Mutational analysis of a minibinder against the protease Prp

The target was the ribosomal processing cysteine protease Prp from Thermoactinomycetaceae.

Target sequence: MIRVTVFRAPDRRIRRVLVEGHAGYADPGEDIVCAAVSGITLGLVNSTERLLGIRVHQASDREGRVDCRVPEGLSPELAERVQLLMEAMVTSLGMVAEEHPDFVRLSDSVGKE

Starting sequence of the 72-residue minibinder: DDDDEVDRVFEAASERFLELRREGRERGESPETVVSEAFSDYAAEIAENLDLDGARELTRRFLRFVLRELSS

Predicted structure:
Amino acid sequence: MIRVTVFRAPDRRIRRVLVEGHAGYADPGEDIVCAAVSGITLGLVNSTERLLGIRVHQASDREGRVDCRVPEGLSPELAERVQLLMEAMVTSLGMVAEEHPDFVRLSDSVGKE
Amino acid sequence: DDDDEVDRVFEAASERFLELRREGRERGESPETVVSEAFSDYAAEIAENLDLDGARELTRRFLRFVLRELSS
């Protein structure tokens, strides 16, 4: 089971996205789901640095764990662009969870990490 | 007007995904790599062209297309 946890500030901006767990060995349906989750996450997370100069991906202490944190103190214009990319990631992962609820679960809440 | 922009970006992103998938097959790339490259290119499109509501709507359309293609 892949678990996606979204942490939002009171103003509903994304502060953190945590993707953890692992797809097991390659069953056909599970293999595609893993490819989607991993590809979406890495493609969008790496793009905040490539396009905007803002690194959100934290060093991981475990295999199969992606921890993304939005830095504070960004200019309003830059913060909006980072949020747009993070929202695209959350929207995408949410759809994978809707299509494949046996393999991916997403929780999205306002509050503490 | 805004619908035309979303349609244009969707058509471009979809065409790009099919190109990346074809190239990935030729190079033996994993589906993960193809999806990662596609969403990297997609990120540039939405960051440059869309507000938040447009990005959400387009992202739903694009991901549905990607999942369908991966399953075929």

All structures and binding effects described here were computed, and none was measured.

The first candidate carried Ala47Leu, in the binder's second helix, and could be regarded as a predicted upgrade to binding. The alanine had only grazed target Arg81, Leu84 and Leu85. Leucine packed against these residues, reached target Leu51 and Leu52, and made a backbone hydrogen bond to Arg81. Binder Ala43 also met target Leu85, while binder Ala44 and Ala55 lost their contacts. The larger nonpolar side chain probably filled a leucine-rich patch that a methyl group had left open. This candidate became the reference, meaning the best design so far, on which subsequent mutations were made and judged.

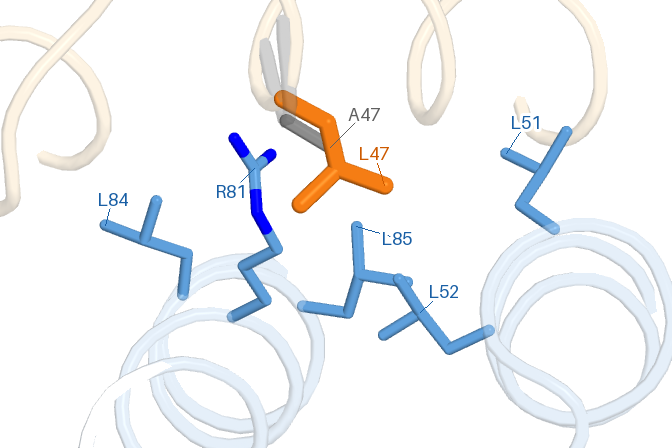
Ala47Leu, with the old side chain in gray, the new one in orange, and target Leu51, Leu52, Arg81, Leu84 and Leu85 in blue. Each close-up shows one of several predicted models, with close polar atoms joined by dashes; a bond that most other predictions lack is treated as absent in the text.

With Val35Gln, also in the second helix, the computed verdict was that binding worsened greatly. Valine had rested on target Gly39 and Ile40, whereas the glutamine variant could not be placed reliably on the target, leaving no new contacts to interpret. A longer, polar side chain may have been hard to accommodate against this close, nonpolar surface. Valine was retained.

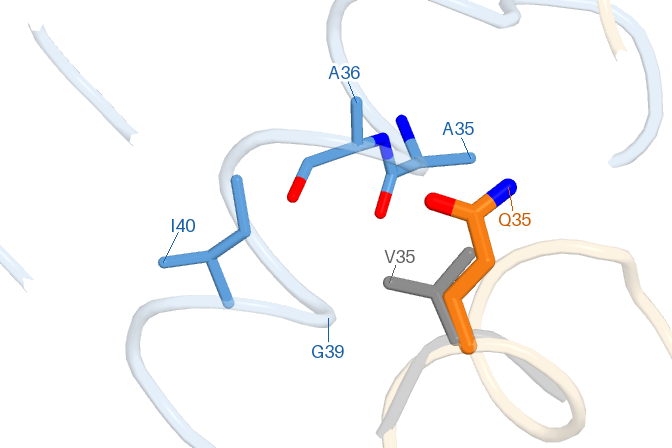
Val35Gln, shown with target Ala35, Ala36, Gly39 and Ile40.

Under Leu63Ala, in the third helix, predicted binding improved. Leucine had contacted target Ile40, Ser92 and Met95, and alanine gave up only Ile40. Along the same helix, binder Ala55 regained target Leu84, binder Leu67 reached target Met95, and binder Leu70 reached target Ala36. Removing bulk may therefore have allowed the whole helix to settle more favorably. The candidate, now carrying Leu47 and Ala63, became the reference.

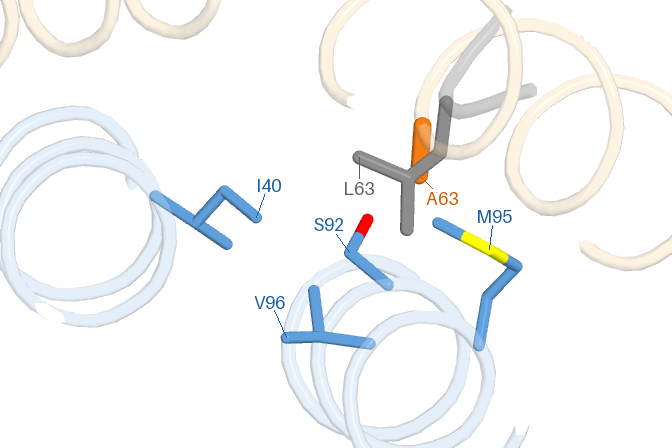
Leu63Ala, shown with target Ile40, Ser92, Met95 and Val96.

After the paired third-helix mutations Leu52Ile and Arg56Lys, the modelled interface was plausibly as stable as before. Binder residue 52 shifted its packing from target Glu87 to Leu84. Binder Arg56 had formed a salt bridge with target Glu87 while lying near the like charge of target Arg8; lysine did neither and simply lay against Glu87. Binder Ala44 recovered target Leu51, and binder Leu67 lost target Met95. These gains and losses may have cancelled, and neither mutation was kept.

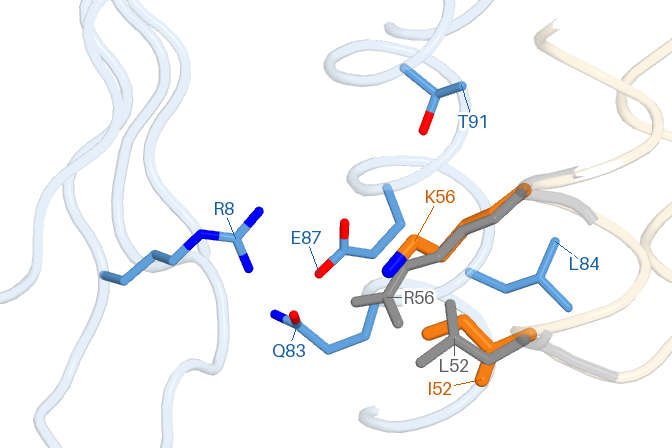
Leu52Ile and Arg56Lys, shown with target Arg8, Gln83, Leu84, Glu87 and Thr91.

The predicted affinity of Arg56Lys alone came out about even with that of the reference. Here lysine preserved the salt bridge to target Glu87 and avoided target Arg8, although binder Leu67 again lost target Met95. Relieving the apparent repulsion brought no clear benefit, which suggested that it had cost little. Arginine stayed.

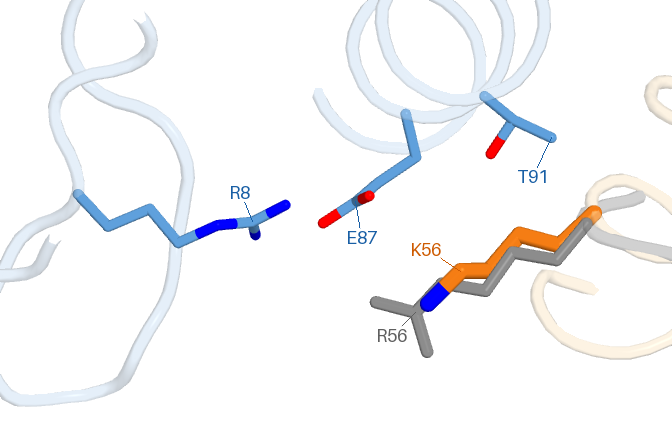
Arg56Lys, shown with target Arg8, Glu87 and Thr91.

The Ser71Ala candidate, altered at the end of the third helix, showed essentially no change in computed affinity. Serine and alanine both merely brushed target Ile32, so the hydroxyl group appeared to contribute little at this edge of the interface. The reference was unchanged.

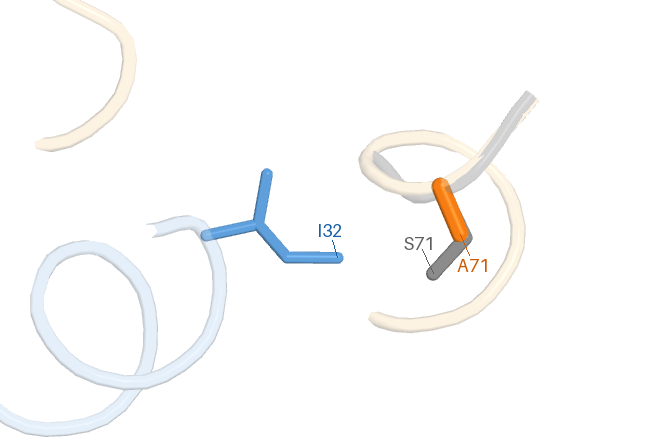
Ser71Ala, shown with target Ile32.

Thr59Lys and Leu67Gln, made together in the third helix, amounted to a large predicted downgrade to binding. Binder Thr59 had sat against target Ala88, Thr91 and Ser92, and binder Leu67 against target Met95, Val96, Glu99 and His100. No dependable bound arrangement emerged for the variant. Lysine may have forced a long, charged chain into a confined site, and glutamine may have weakened nonpolar packing, but their effects could not be separated. Both were discarded.

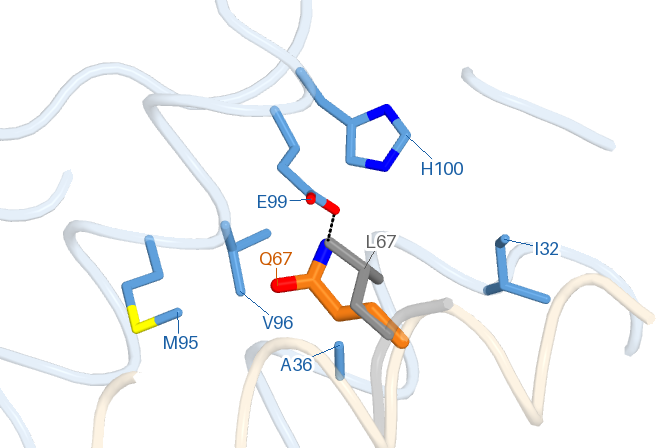
Leu67Gln, shown with target Ile32, Ala36, Met95, Val96, Glu99 and His100.

For Ser36Ala, in the second helix, the prediction was that binding held steady. Alanine lay against target Gly39 just as serine had, consistent with a site that accepts either small side chain. Elsewhere, binder Ile46 lost target Leu84, binder Leu67 lost target Met95, and binder Arg56 moved away from target Arg8, with no evident net effect. The mutation was not adopted.

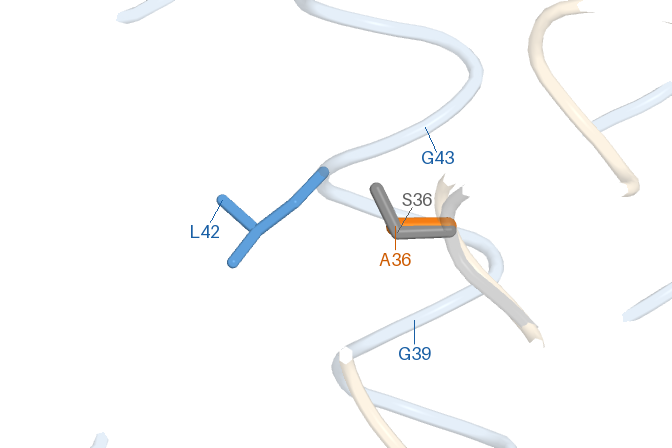
Ser36Ala, shown with target Gly39, Leu42 and Gly43.

Under Ala44Glu, further along that helix, modelled binding was preserved. Alanine had scarcely reached target Leu51, whereas glutamate packed against it and formed a salt bridge with target Arg50. The added contacts did not translate into an advantage, perhaps because the ion pair only repaid the cost of taking its charges partly out of water. The reference kept alanine.

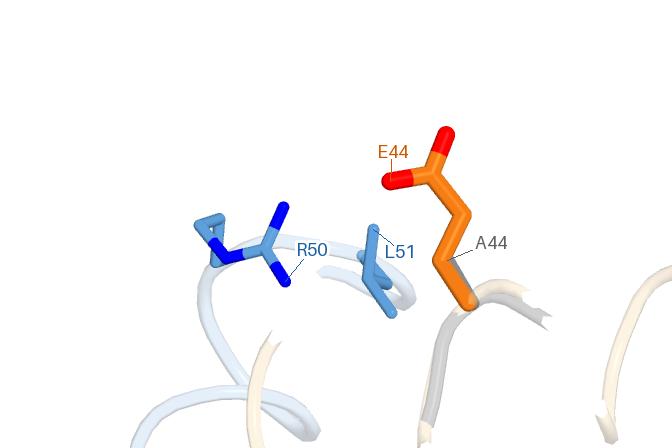
Ala44Glu, shown with target Arg50 and Leu51.

After Val35Asp and Leu47Met, both in the second helix, the interface was predicted to be far less stable. Aspartate lost valine's packing on target Gly39 and Ile40 and only skimmed Ala35, Ala36 and Gly39. Methionine held target Arg81 and Leu85 and added Leu84, but let go of Leu51 and Leu52. The hydrogen bond from binder Glu32 to target Ser38 also disappeared, as did the contact of binder Ala43 with target Leu85. Given the Val35Gln result, a charge at binder position 35 was a likely cause, although methionine could have contributed. Neither was carried forward.

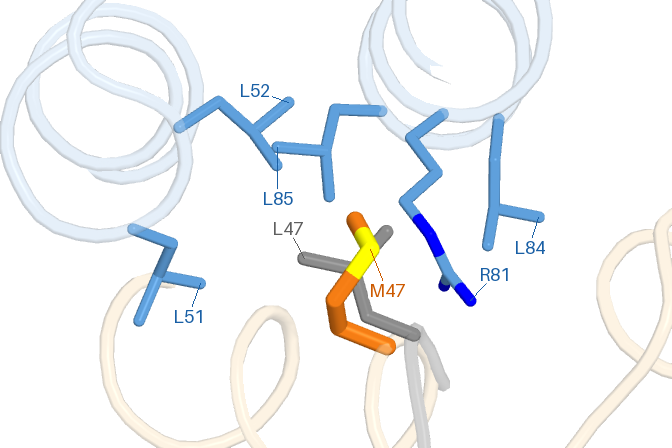
Leu47Met, shown with target Leu51, Leu52, Arg81, Leu84 and Leu85.

Set against the reference, the expected affinity of the Ser40Ala candidate came out roughly level. This second-helix serine had been hydrogen bonded to target Arg50, in part through the backbone, while alanine made only glancing contact with target Gly43, Ser47 and Arg50. Binder Leu67 also lost target Met95. The hydrogen bonding appeared dispensable, possibly because water could satisfy the same groups. Serine remained.

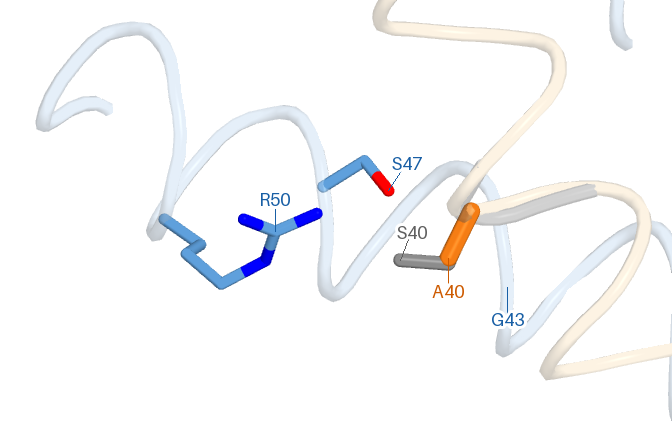
Ser40Ala, shown with target Gly43, Ser47 and Arg50.

The candidate combining Asp1Ser and Thr59Ser showed a gain in predicted affinity. Residue 1, in the binder's N-terminal loop, had no lasting contact with the target in either form. In the third helix, Ser59 kept threonine's packing on target Ala88 and Thr91 but not on Ser92, and binder Leu67 lost target Met95. The contacts offered no direct explanation. Removing a methyl group may have eased crowding, or removing a negative charge may have helped indirectly, and neither mutation was tested alone. Both joined Leu47 and Ala63 in the new reference.

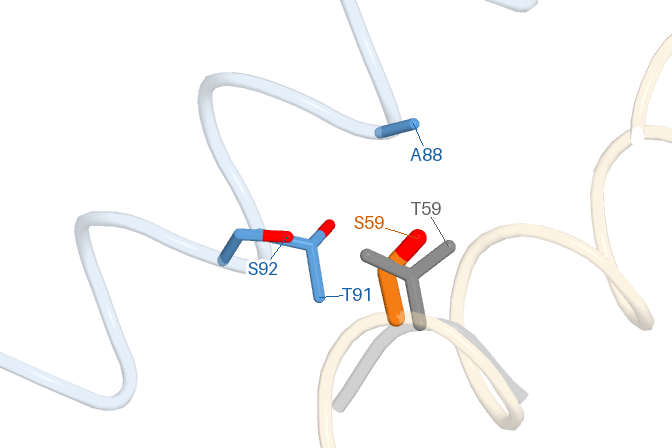
Thr59Ser, shown with target Ala88, Thr91 and Ser92.

With Val6Met in the first helix and Ser40Gly in the second, the computed verdict was that binding stayed about the same. Neither valine nor methionine at binder position 6 engaged the target consistently. In this reference, binder Ser40 was hydrogen bonded to target Ser47 and Arg50, and glycine kept only a backbone bond to Arg50. As with alanine, the serine hydroxyl seemed unnecessary. The pair was set aside.

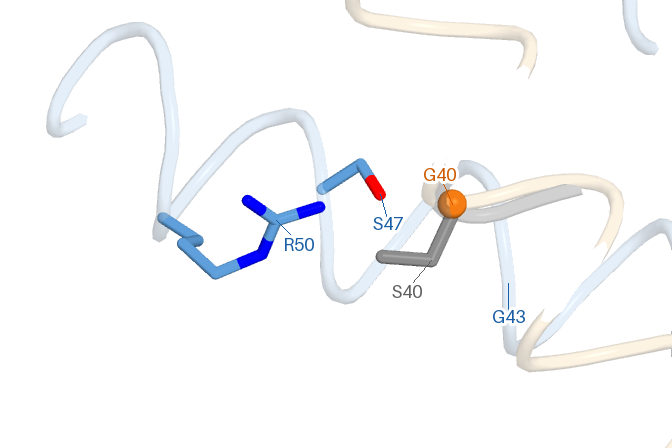
Ser40Gly, shown with target Gly43, Ser47 and Arg50.

Under Ala55Leu, in the third helix, predicted binding was maintained. Alanine had touched target Leu84, and leucine extended to Glu87 and Ala88 as well. However, binder Ser59 lost target Ala88 and binder Ala43 lost target Leu85, so the larger side chain apparently gained surface at its neighbors' expense. It was not retained.

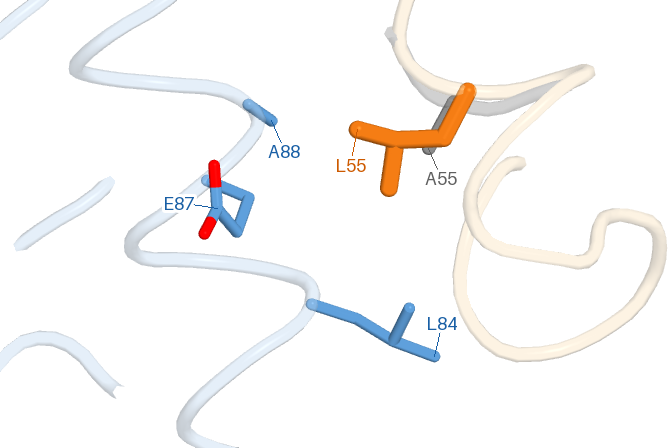
Ala55Leu, shown with target Leu84, Glu87 and Ala88.

After Ile46Val, in the second helix, the modelled interface was plausibly as stable as that of the reference. Both side chains packed against target Leu84 and Leu85, suggesting that the shorter branched residue supplied enough nonpolar surface. Isoleucine was kept.

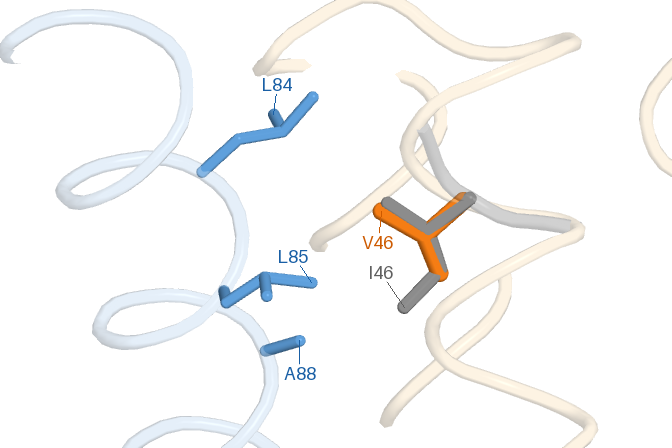
Ile46Val, shown with target Leu84, Leu85 and Ala88.

The computed affinity of the Ala55Met candidate came out about even with that of the reference. Like leucine, methionine extended alanine's contact with target Leu84 to Glu87 and Ala88. Meanwhile, binder Leu52 lost target Leu84, binder Ser59 lost target Ala88, and binder Arg56 drew away from target Arg8. Extra bulk here again seemed only to redistribute the packing, and the reference stood.

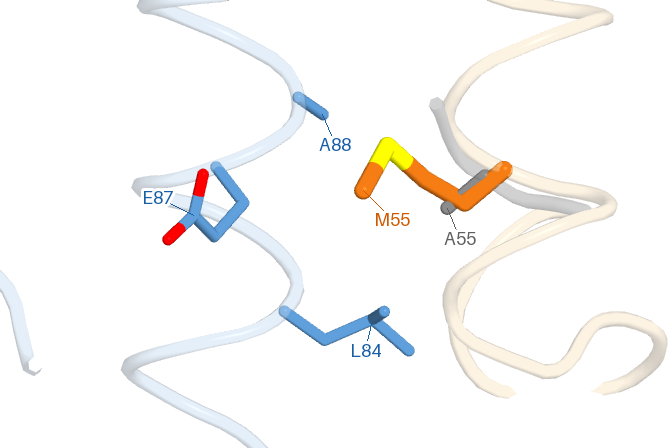
Ala55Met, shown with target Leu84, Glu87 and Ala88.

The best design overall carried Asp1Ser, Ala47Leu, Thr59Ser and Leu63Ala. It was predicted to bind far better than the starting design, and its interface was modelled with confidence.

Final sequence: SDDDEVDRVFEAASERFLELRREGRERGESPETVVSEAFSDYAAEILENLDLDGARELSRRFARFVLRELSS

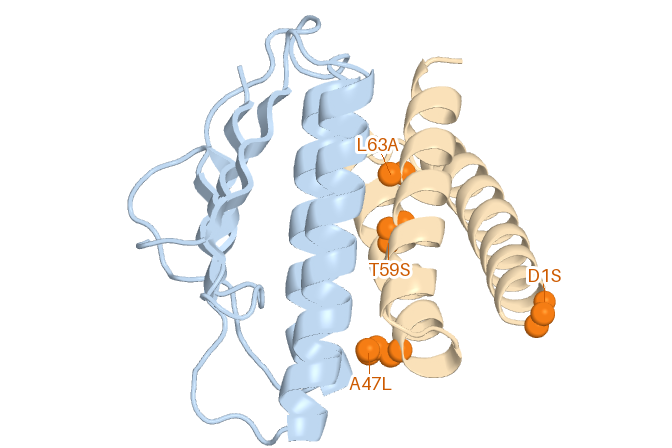
The final complex, with the target in pale blue, the binder in pale orange, and side chains that differ from the start as orange spheres.

Taken together, the predictions favored a largely nonpolar face formed by the binder's second and third helices. On the second helix, they favored leucine over alanine at position 47, against target Leu51, Leu52, Arg81 and Leu85, and a compact hydrophobic residue such as valine at position 35, over target Gly39 and Ile40. Isoleucine and valine served equally at position 46. Binder Phe39, against target Ile40, Leu44 and Ser92, and binder Glu32, hydrogen bonded to target Ser38, belonged to this face but were never varied.

On the third helix, the predictions favored small residues opposite the target stretch from Ala88 to Met95: alanine at binder position 63 and, less certainly, serine at 59. Beyond them, binder Leu67 covered target Val96, Glu99 and His100, and binder Leu70 covered target Ile32 and Ala36. Either arginine or lysine at binder position 56 could pair with target Glu87, and the untested binder Arg68 paired with target Glu99. Extra bulk at binder position 55, a salt bridge from 44, and hydroxyl groups at 36, 40 and 71 made little predicted difference. The changes to avoid, by these predictions, were a polar or charged residue at position 35 and the combination of lysine at 59 with glutamine at 67.